The target is a PAS domain-containing protein from Parvibaculaceae.

Target sequence: MRDNGPGREVPGWSTPAFDPNFVRSVKTPFSGQYDDLPAVSNGMELTHVGREMLAYWHGTRGTNPMPDTSQISPKDFRELLPYSRYLSWEAADDLRIRVFGSALSTAFGADLTGTNLLDLMGPDQYDDELAAFKMLHGQPCGSVTIRRSYIAGGGSREIELLHLPVAAISNSGDGMTNGDRIIGSIMLREVPDHWDGTSDRSKPMDLLERSFIDIGFGVPDGAEL

Starting minibinder: NEEELEELKIEYLMLKLELFVKEDNPDDSNEEEIEELKEELEEVKEEIRELIEEMEEEEEEEE

Predicted starting complex, target first:
Amino acid sequence: MRDNGPGREVPGWSTPAFDPNFVRSVKTPFSGQYDDLPAVSNGMELTHVGREMLAYWHGTRGTNPMPDTSQISPKDFRELLPYSRYLSWEAADDLRIRVFGSALSTAFGADLTGTNLLDLMGPDQYDDELAAFKMLHGQPCGSVTIRRSYIAGGGSREIELLHLPVAAISNSGDGMTNGDRIIGSIMLREVPDHWDGTSDRSKPMDLLERSFIDIGFGVPDGAEL
Amino acid sequence: NEEELEELKIEYLMLKLELFVKEDNPDDSNEEEIEELKEELEEVKEEIRELIEEMEEEEEEEE
């Protein structure tokens, strides 16, 4: 299967995406570390899923600035996978979605695996989003954004997007940092009692808030990117 | 069957990520493992497709 298109349609019944009981049952990751867990620089609390992903990432990196891709073991964060995405820098303007969680596919109405994440940005947001994604490895740091996602039948919901850097093991032989990775999670800030519909993918998500996570190297200045 | 579908999707995601990491850094020692992962991935993908079709048929028959 080649997933180079804009995504594959997913039936709306295919998973109980963002079901509160399912979300609350997410187990602590096998290698999660909660001692000295980095905090979001503006003091906000992460969703349960985001906190567990950060704990996994933090425990996996140990004393290094970030994990490398060989340390990423999906068995160790199995319960987070439905809410996860794994991204790969394939070029300066190509941040490719390599794994797109099943709950995310249901919420957005498509499996976006294989798409360039940057192609999903609105034209007015592109430069700022690109800069923010590059800071993950450049600072380095983590990032958290809060976005408003619009629902196809009307209404909207706020989502938390967490992104954390993962280092490439090897280059393609050109000496560039091609192959740097990003692991992330997406979760509703307020999980509804009932399924509220799929996202309207014709509308870019509104950026409500952007903050960074100081992973030991500071964060970008507080200007909105 | 929703629990079964979710378990299959999680397995699919695990295999896909494991395959991606291994293909990104291939060597002679993991070529057979990569081929085995590709086979497992296709098997799980087919199981997911079949279960989805079964569930859609059940939903239509409830009319």

Every structure and binding outcome here is a computed prediction, with no measurement behind it.

## Variant 1: N1M+E6I+L13F

The starting design is the current lead. Its N1 has no stable partner, E6 hydrogen-bonds to target S102, and L13 rests against target L81 and G101. For this variant, predicted affinity declines sharply. No reliable binding arrangement emerges, so new contacts cannot be read. Phenylalanine may be too bulky at position 13, but any of the mutations could contribute.

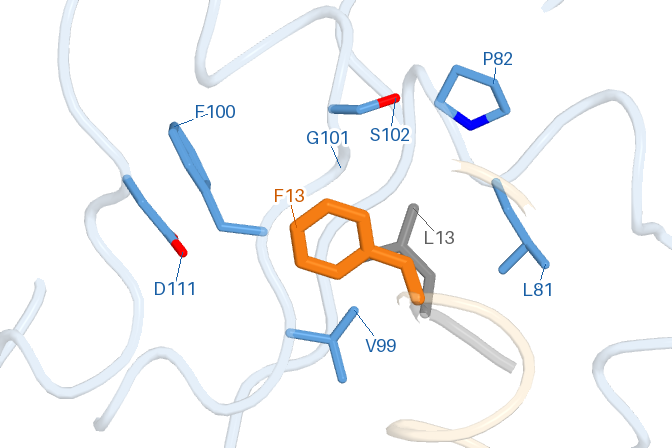
L13F, with the old side chain in gray, the new one in orange, and target residues including L81, G101 and S102 in blue. Throughout, dashed lines are the polar contacts of just the one model drawn; the text counts only contacts that most of the models share.

## Variant 2: V21A

V21, in the binder's first helix, only grazes target T69. In the modelled complex, the V21A variant binds far less favorably than the current lead. The binder can no longer be placed with confidence. So light a contact does not explain the loss, though the result suggests that position 21 needs more nonpolar bulk than alanine offers.

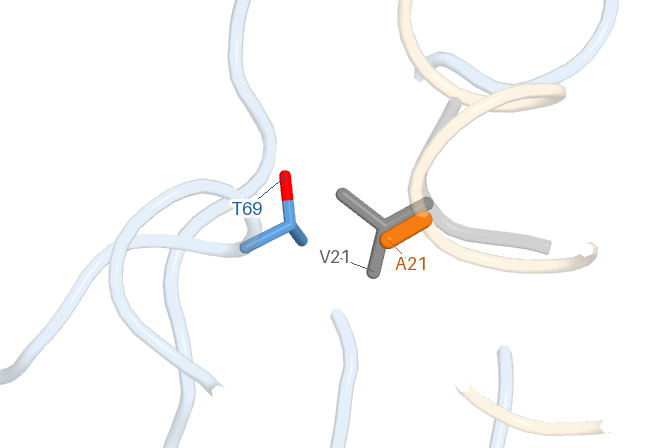
V21A beside target T69.

## Variant 3: K9L+D24L

Binder K9 hydrogen-bonds to the backbone of target S14 and leans on S102, while binder D24 forms a salt bridge with target R181. Against the current lead, this variant loses heavily on predicted affinity. Its placement is uncertain. Leucine side chains can neither hydrogen-bond nor pair with a charge, so lost polar interactions are a plausible cause.

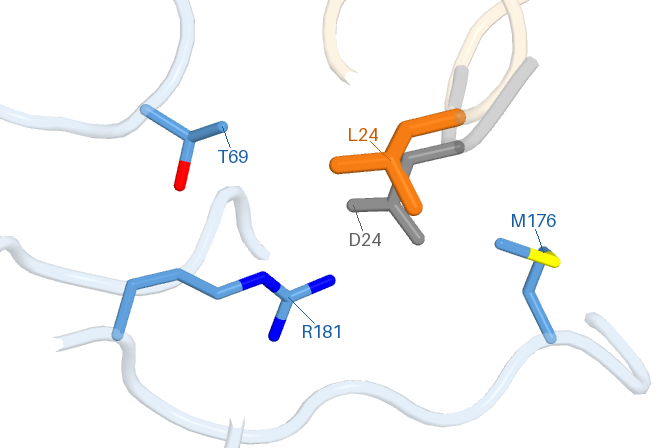
D24L near target T69, M176 and R181.

## Variant 4: M55V

M55, in the binder's second helix, lies against target W13. With M55V in place, the target is predicted to be engaged about as well as by the current lead. The binder shifts, and the shorter valine finds no lasting contact. The methionine therefore seems dispensable, but a tie is not carried forward.

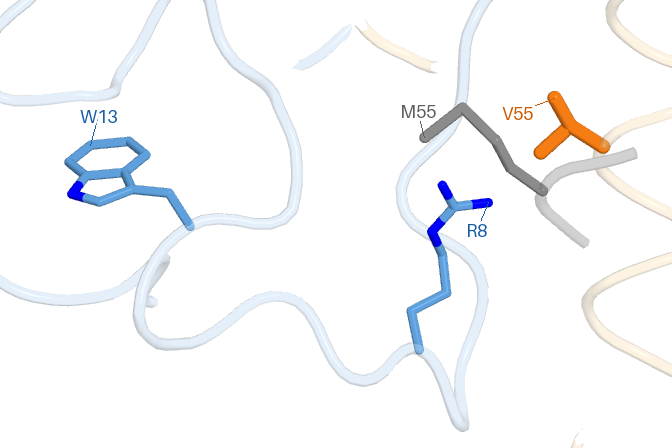
M55V with target R8 and W13.

## Variant 5: K16R+E18Q

In the first helix, K16 brushes target D3, R98 and T113, and E18 makes a salt bridge with target K75. The computed verdict on K16R+E18Q is neutral. R16 hydrogen-bonds to the backbone of target R98 and rests on T113, while Q18 meets target P74. The new contacts may offset the lost salt bridge, or neither mutation may matter much.

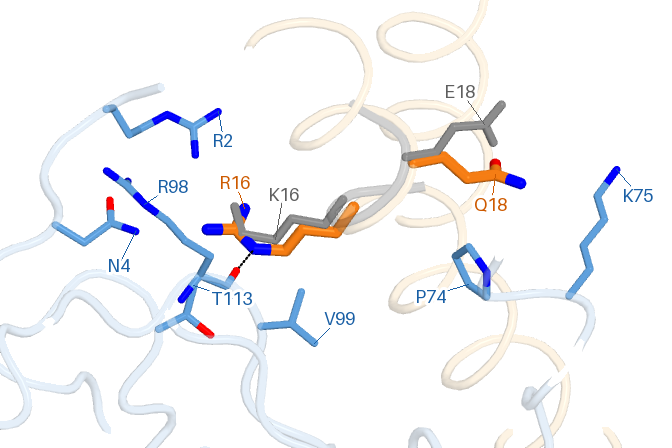
K16R+E18Q among target P74, K75, R98 and T113.

## Variant 6: L13V+D24N

Binder L13 sits against target L81 and G101, and D24, at the end of the first helix, pairs with target R181. For this variant, predicted affinity declines. V13 only skims target L81, V99, F100 and S102, and N24 hardly reaches target R181. Valine is shorter than leucine and asparagine lacks aspartate's charge, so looser packing, weaker attraction or both could be responsible.

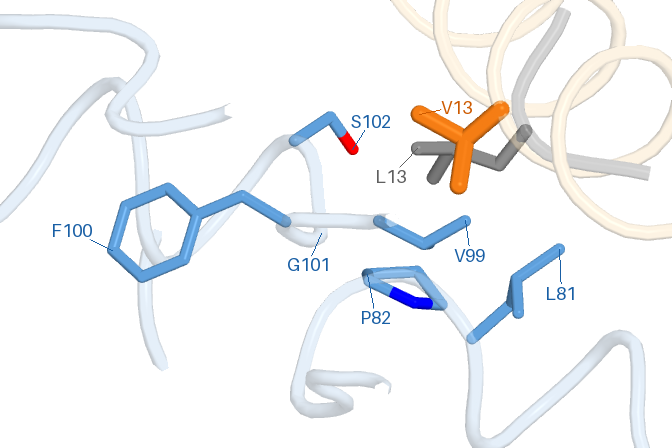
L13V facing target L81, V99, F100, G101 and S102.

## Variant 7: L5D+D24Q+K45Y

Binder L5 and K45 lightly touch target W13 and M1 respectively, and D24 holds the salt bridge to target R181. In the modelled complex, this variant binds less favorably than the current lead. The binder moves, D5 and Y45 have no stable partners, and Q24 hydrogen-bonds to target R181. A neutral amide may be a poor substitute for the charge, although the other mutations could share the blame.

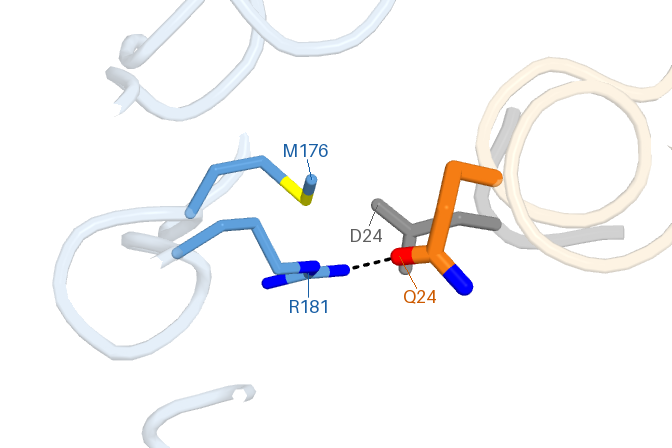
D24Q next to target M176 and R181.

## Variant 8: K9A+E42L+K45R

Binder K9 contacts target S14 and S102, while E42 and K45, in the second helix, graze target M1. Against the current lead, this variant ties on predicted affinity. A9 settles against target W13, and L42 and R45 make no lasting contact. The lysine's hydrogen bond appears optional, which turns suspicion in variant 3 toward D24L or a poor fit of leucine at position 9.

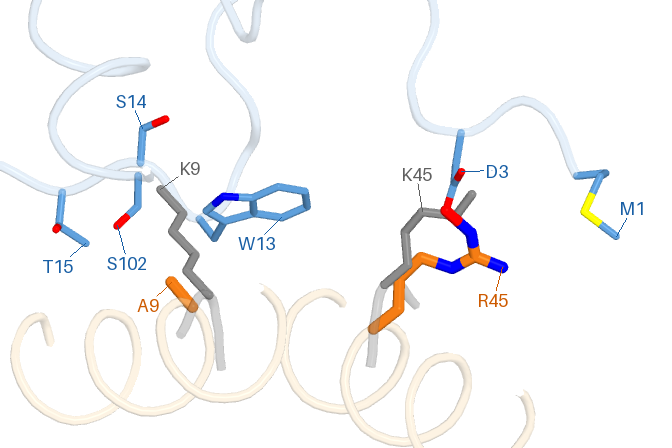
K9A+K45R with target M1, W13, S14 and S102.

## Variant 9: E6T+E7F+L13Y

Binder E6 hydrogen-bonds to target S102, E7 forms a salt bridge with target R78, and L13 meets target L81 and G101. With these mutations in place, the target is predicted to be engaged far worse than by the current lead. No trustworthy complex results. An aromatic ring at position 13 again accompanies a large loss, suggesting crowding, but the missing E7 charge may also count.

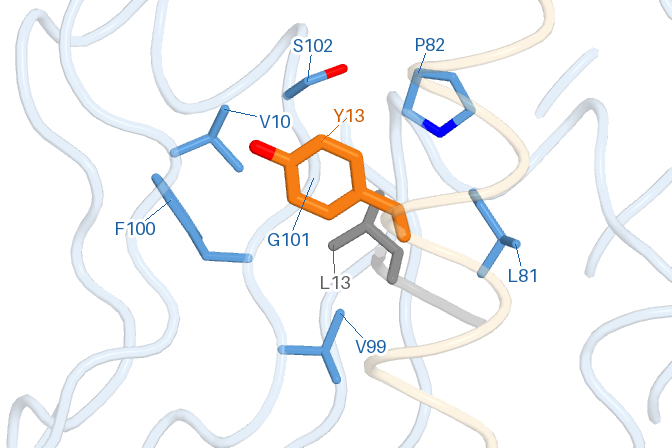
L13Y amid target L81, P82, G101 and S102.

## Variant 10: K9P+E18G

Both mutations fall within the first helix, where K9 contacts target S14 and S102 and E18 pairs with target K75. The computed verdict is a large loss. The binder has no dependable placement. Since alanine at 9 and glutamine at 18 are tolerated in earlier variants, the likelier problem is the helix itself: proline interrupts its backbone hydrogen bonds, and glycine makes it more flexible.

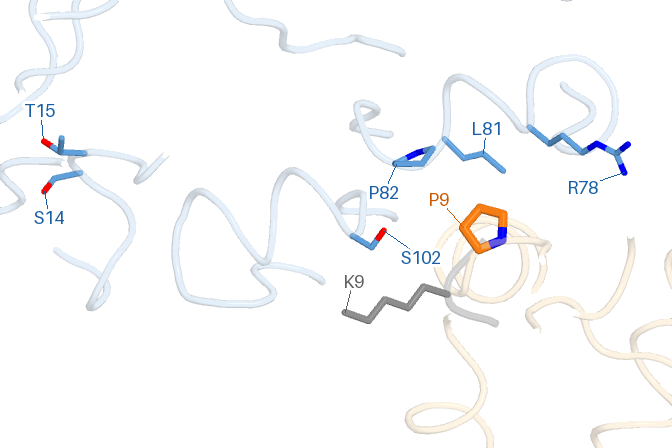
K9P near target S14, T15 and S102.

## Variant 11: L5H+L17V

Binder L5 brushes target W13, while L17 nestles among target P74, F77, Y86 and V99. For this variant, predicted affinity declines steeply. H5 gains a hydrogen bond to the backbone of target G12, but V17 keeps only target P74 and V99. Valine probably cannot reach the aromatic rings of this hydrophobic patch, though its effect is not separated from that of L5H.

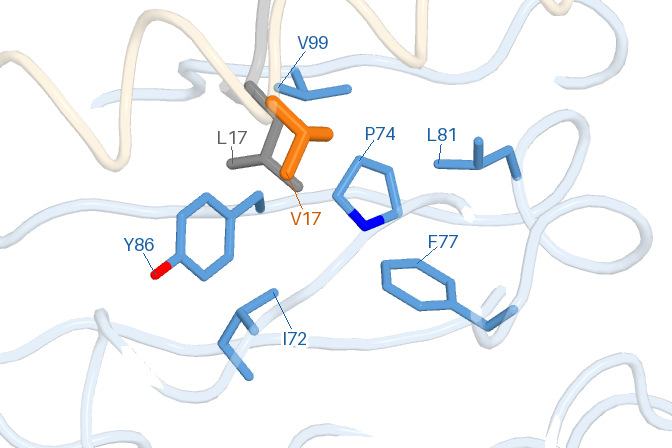
L17V surrounded by target P74, F77, Y86 and V99.

## Variant 12: F20E+N25S

Binder F20 lies against target Y86, R98 and R181, and N25, in the loop between the helices, touches target I169. In the modelled complex, this variant binds more favorably than the current lead, which until now is still the starting design. E20 rests on target R98, and S25 only grazes target I169. A negative side chain plausibly suits these arginines better than a nonpolar ring, although E20 shows no salt bridge and neither mutation is tested alone. Both are carried forward.

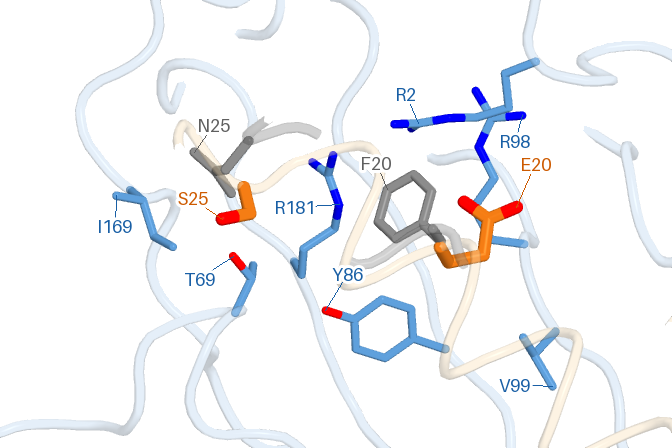
F20E+N25S with target Y86, R98, I169 and R181.

## Variant 13: M14E

M14, midway along the first helix, contacts target P74, K75, R78 and L81. Against the current lead, the M14E variant wins on predicted affinity. E14 stays against target K75 and forms a salt bridge with R78. This mutation stands alone, so it earns the credit, probably because glutamate complements a positively charged stretch of the target. M14E joins the current lead.

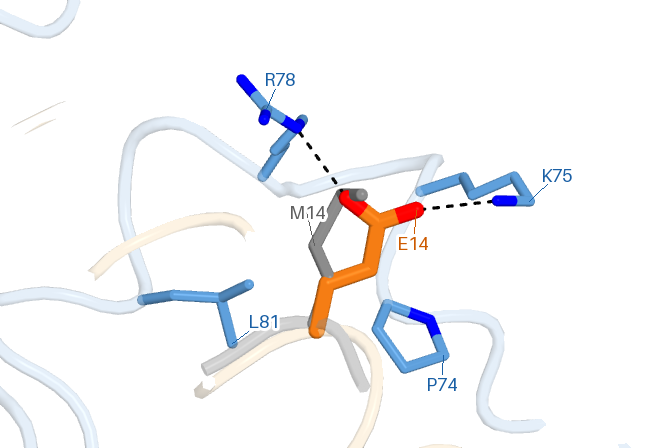
M14E beside target P74, K75, R78 and L81.

## Variant 14: E6K

In the current lead, E6 now only skims target P82 and S102. With E6K in place, the target is predicted to be engaged about as well as before. The binder shifts, K6 brushes target P16 and F22, and E14 adds packing against target R78. Charge at position 6 seems to matter little, and the mutation is not kept.

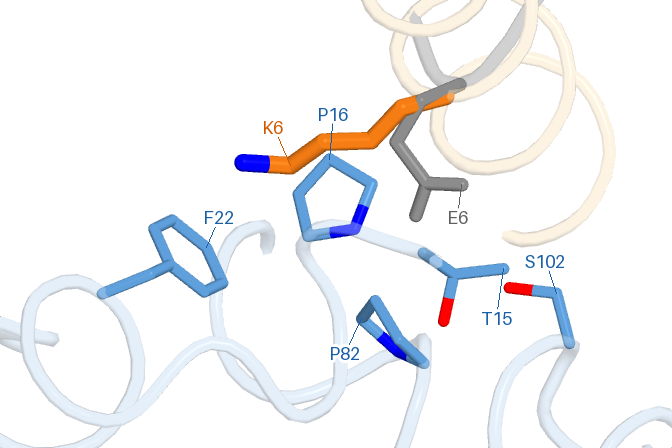
E6K near target P16, F22, P82 and S102.

## Variant 15: E6P+L13K+L17F

Binder E6 lightly touches target P82 and S102, L13 lies against target L81, G101 and S102, and L17 sits among target P74, F77, Y86 and V99. The computed verdict is a heavy loss. No reliable arrangement is found. Each mutation is suspect: proline can distort the helix, lysine brings charge to a largely nonpolar contact, and phenylalanine may overfill the leucine's space.

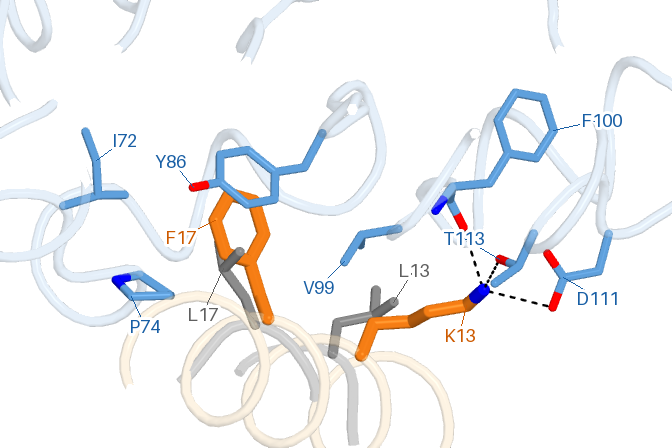
L13K+L17F with target P74, Y86, V99 and F100.

## Variant 16: L13M+E56N

Binder L13 contacts target L81, G101 and S102, whereas E56, in the second helix, has no stable partner. For this variant, predicted affinity declines sharply. Yet M13 keeps those neighbors and adds target P82, E14 gains packing against target R78, and N56 stays unengaged. The contacts do not explain the loss. Leucine's particular shape may matter, but an effect of E56N cannot be excluded.

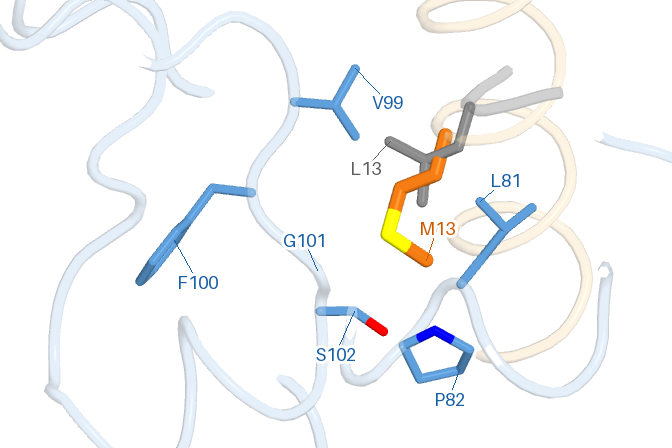
L13M against target L81, P82, G101 and S102.

## Variant 17: K16E+L41Q

Binder K16 grazes target R98, V99 and T113, and L41, in the second helix, makes no lasting target contact. In the modelled complex, this variant binds less favorably than the current lead. The binder moves, bringing E16 against target V99 and L17 against target I72, while E14 trades packing against target K75 for R78 and L81. Q41 remains unengaged. The cause is unclear, though a polar residue at 41 might weaken the binder's own fold.

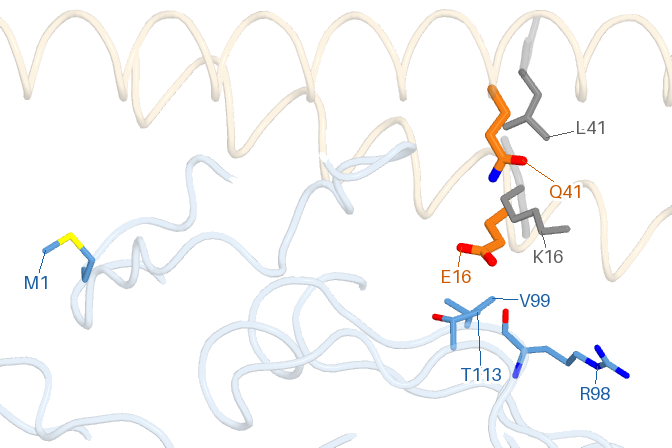
K16E+L41Q with target M1, R98, V99 and T113.

## Variant 18: E6Y+I10K+V21L

In the current lead, E6 skims target P82 and S102, I10 rests on target R78 and P82, and V21 meets target I72. Against that design, this variant wins on predicted affinity and replaces it. Y6 lies against target P16, F22 and P82. K10 keeps target P82 and forms a salt bridge with E79, despite the like charge of R78 nearby. L21 reaches target T69, I72, P74 and Y86.

The binder also shifts, so that E14 meets target L81, E18 meets target P74, and the D24 backbone hydrogen-bonds to target T69. Fuller nonpolar packing and the new charge pair probably help, but no single mutation can claim the gain.

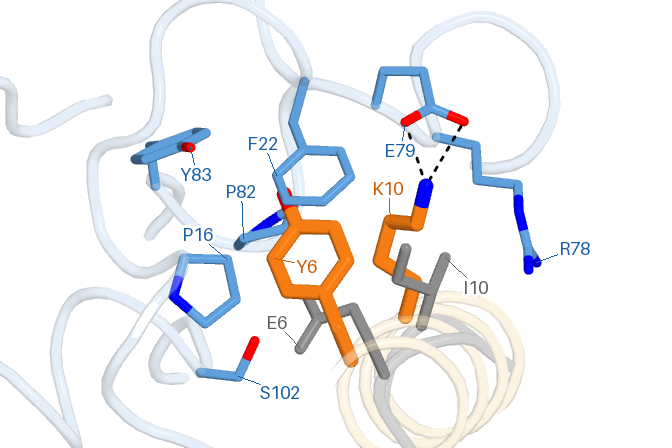
E6Y+I10K among target P16, F22, R78, E79 and P82.

## The final design

The best design carries E6Y+I10K+M14E+F20E+V21L+N25S. It is predicted to bind far better than the start, and its interface is modelled with confidence.

Final sequence: NEEELYELKKEYLELKLELELKEDSPDDSNEEEIEELKEELEEVKEEIRELIEEMEEEEEEEE

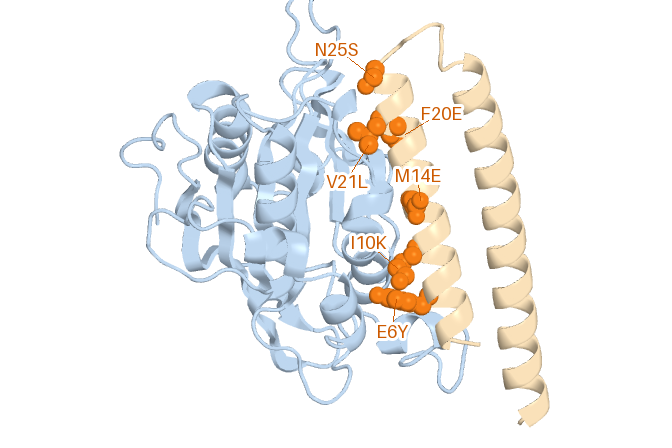
The whole final complex, with the target in pale blue, the binder in pale orange, and side chains that differ from the start as orange spheres.

## What this target wants from a binder

The predictions favor an intact first helix that carries most of the interface, with the second contributing I52 against target W13. At the center they favor leucine at binder position 13, against target L81, G101 and S102, and at 17, against target P74, F77, Y86 and V99. Every variant replacing either leucine fares worse, though always with other mutations present. Position 21 appears to need a substantial nonpolar side chain. The best design has leucine there and, near the other end of the helix, tyrosine at 6 against target proline and phenylalanine rings.

Around this center, the predictions favor acidic side chains facing the target's arginines: E7 and E14 at target R78, E20 beside target R98, and D24 at target R181. The evidence is cleanest for E14. In the best design, K10 also answers the negative charge of target E79, and the small polar S25 hydrogen-bonds to target T69 and the backbone of S70.

The changes to avoid are those that accompany predicted losses: resizing or charging the central leucines, trimming position 21 to alanine, removing the charge at 24, and putting proline or glycine into the binding helix.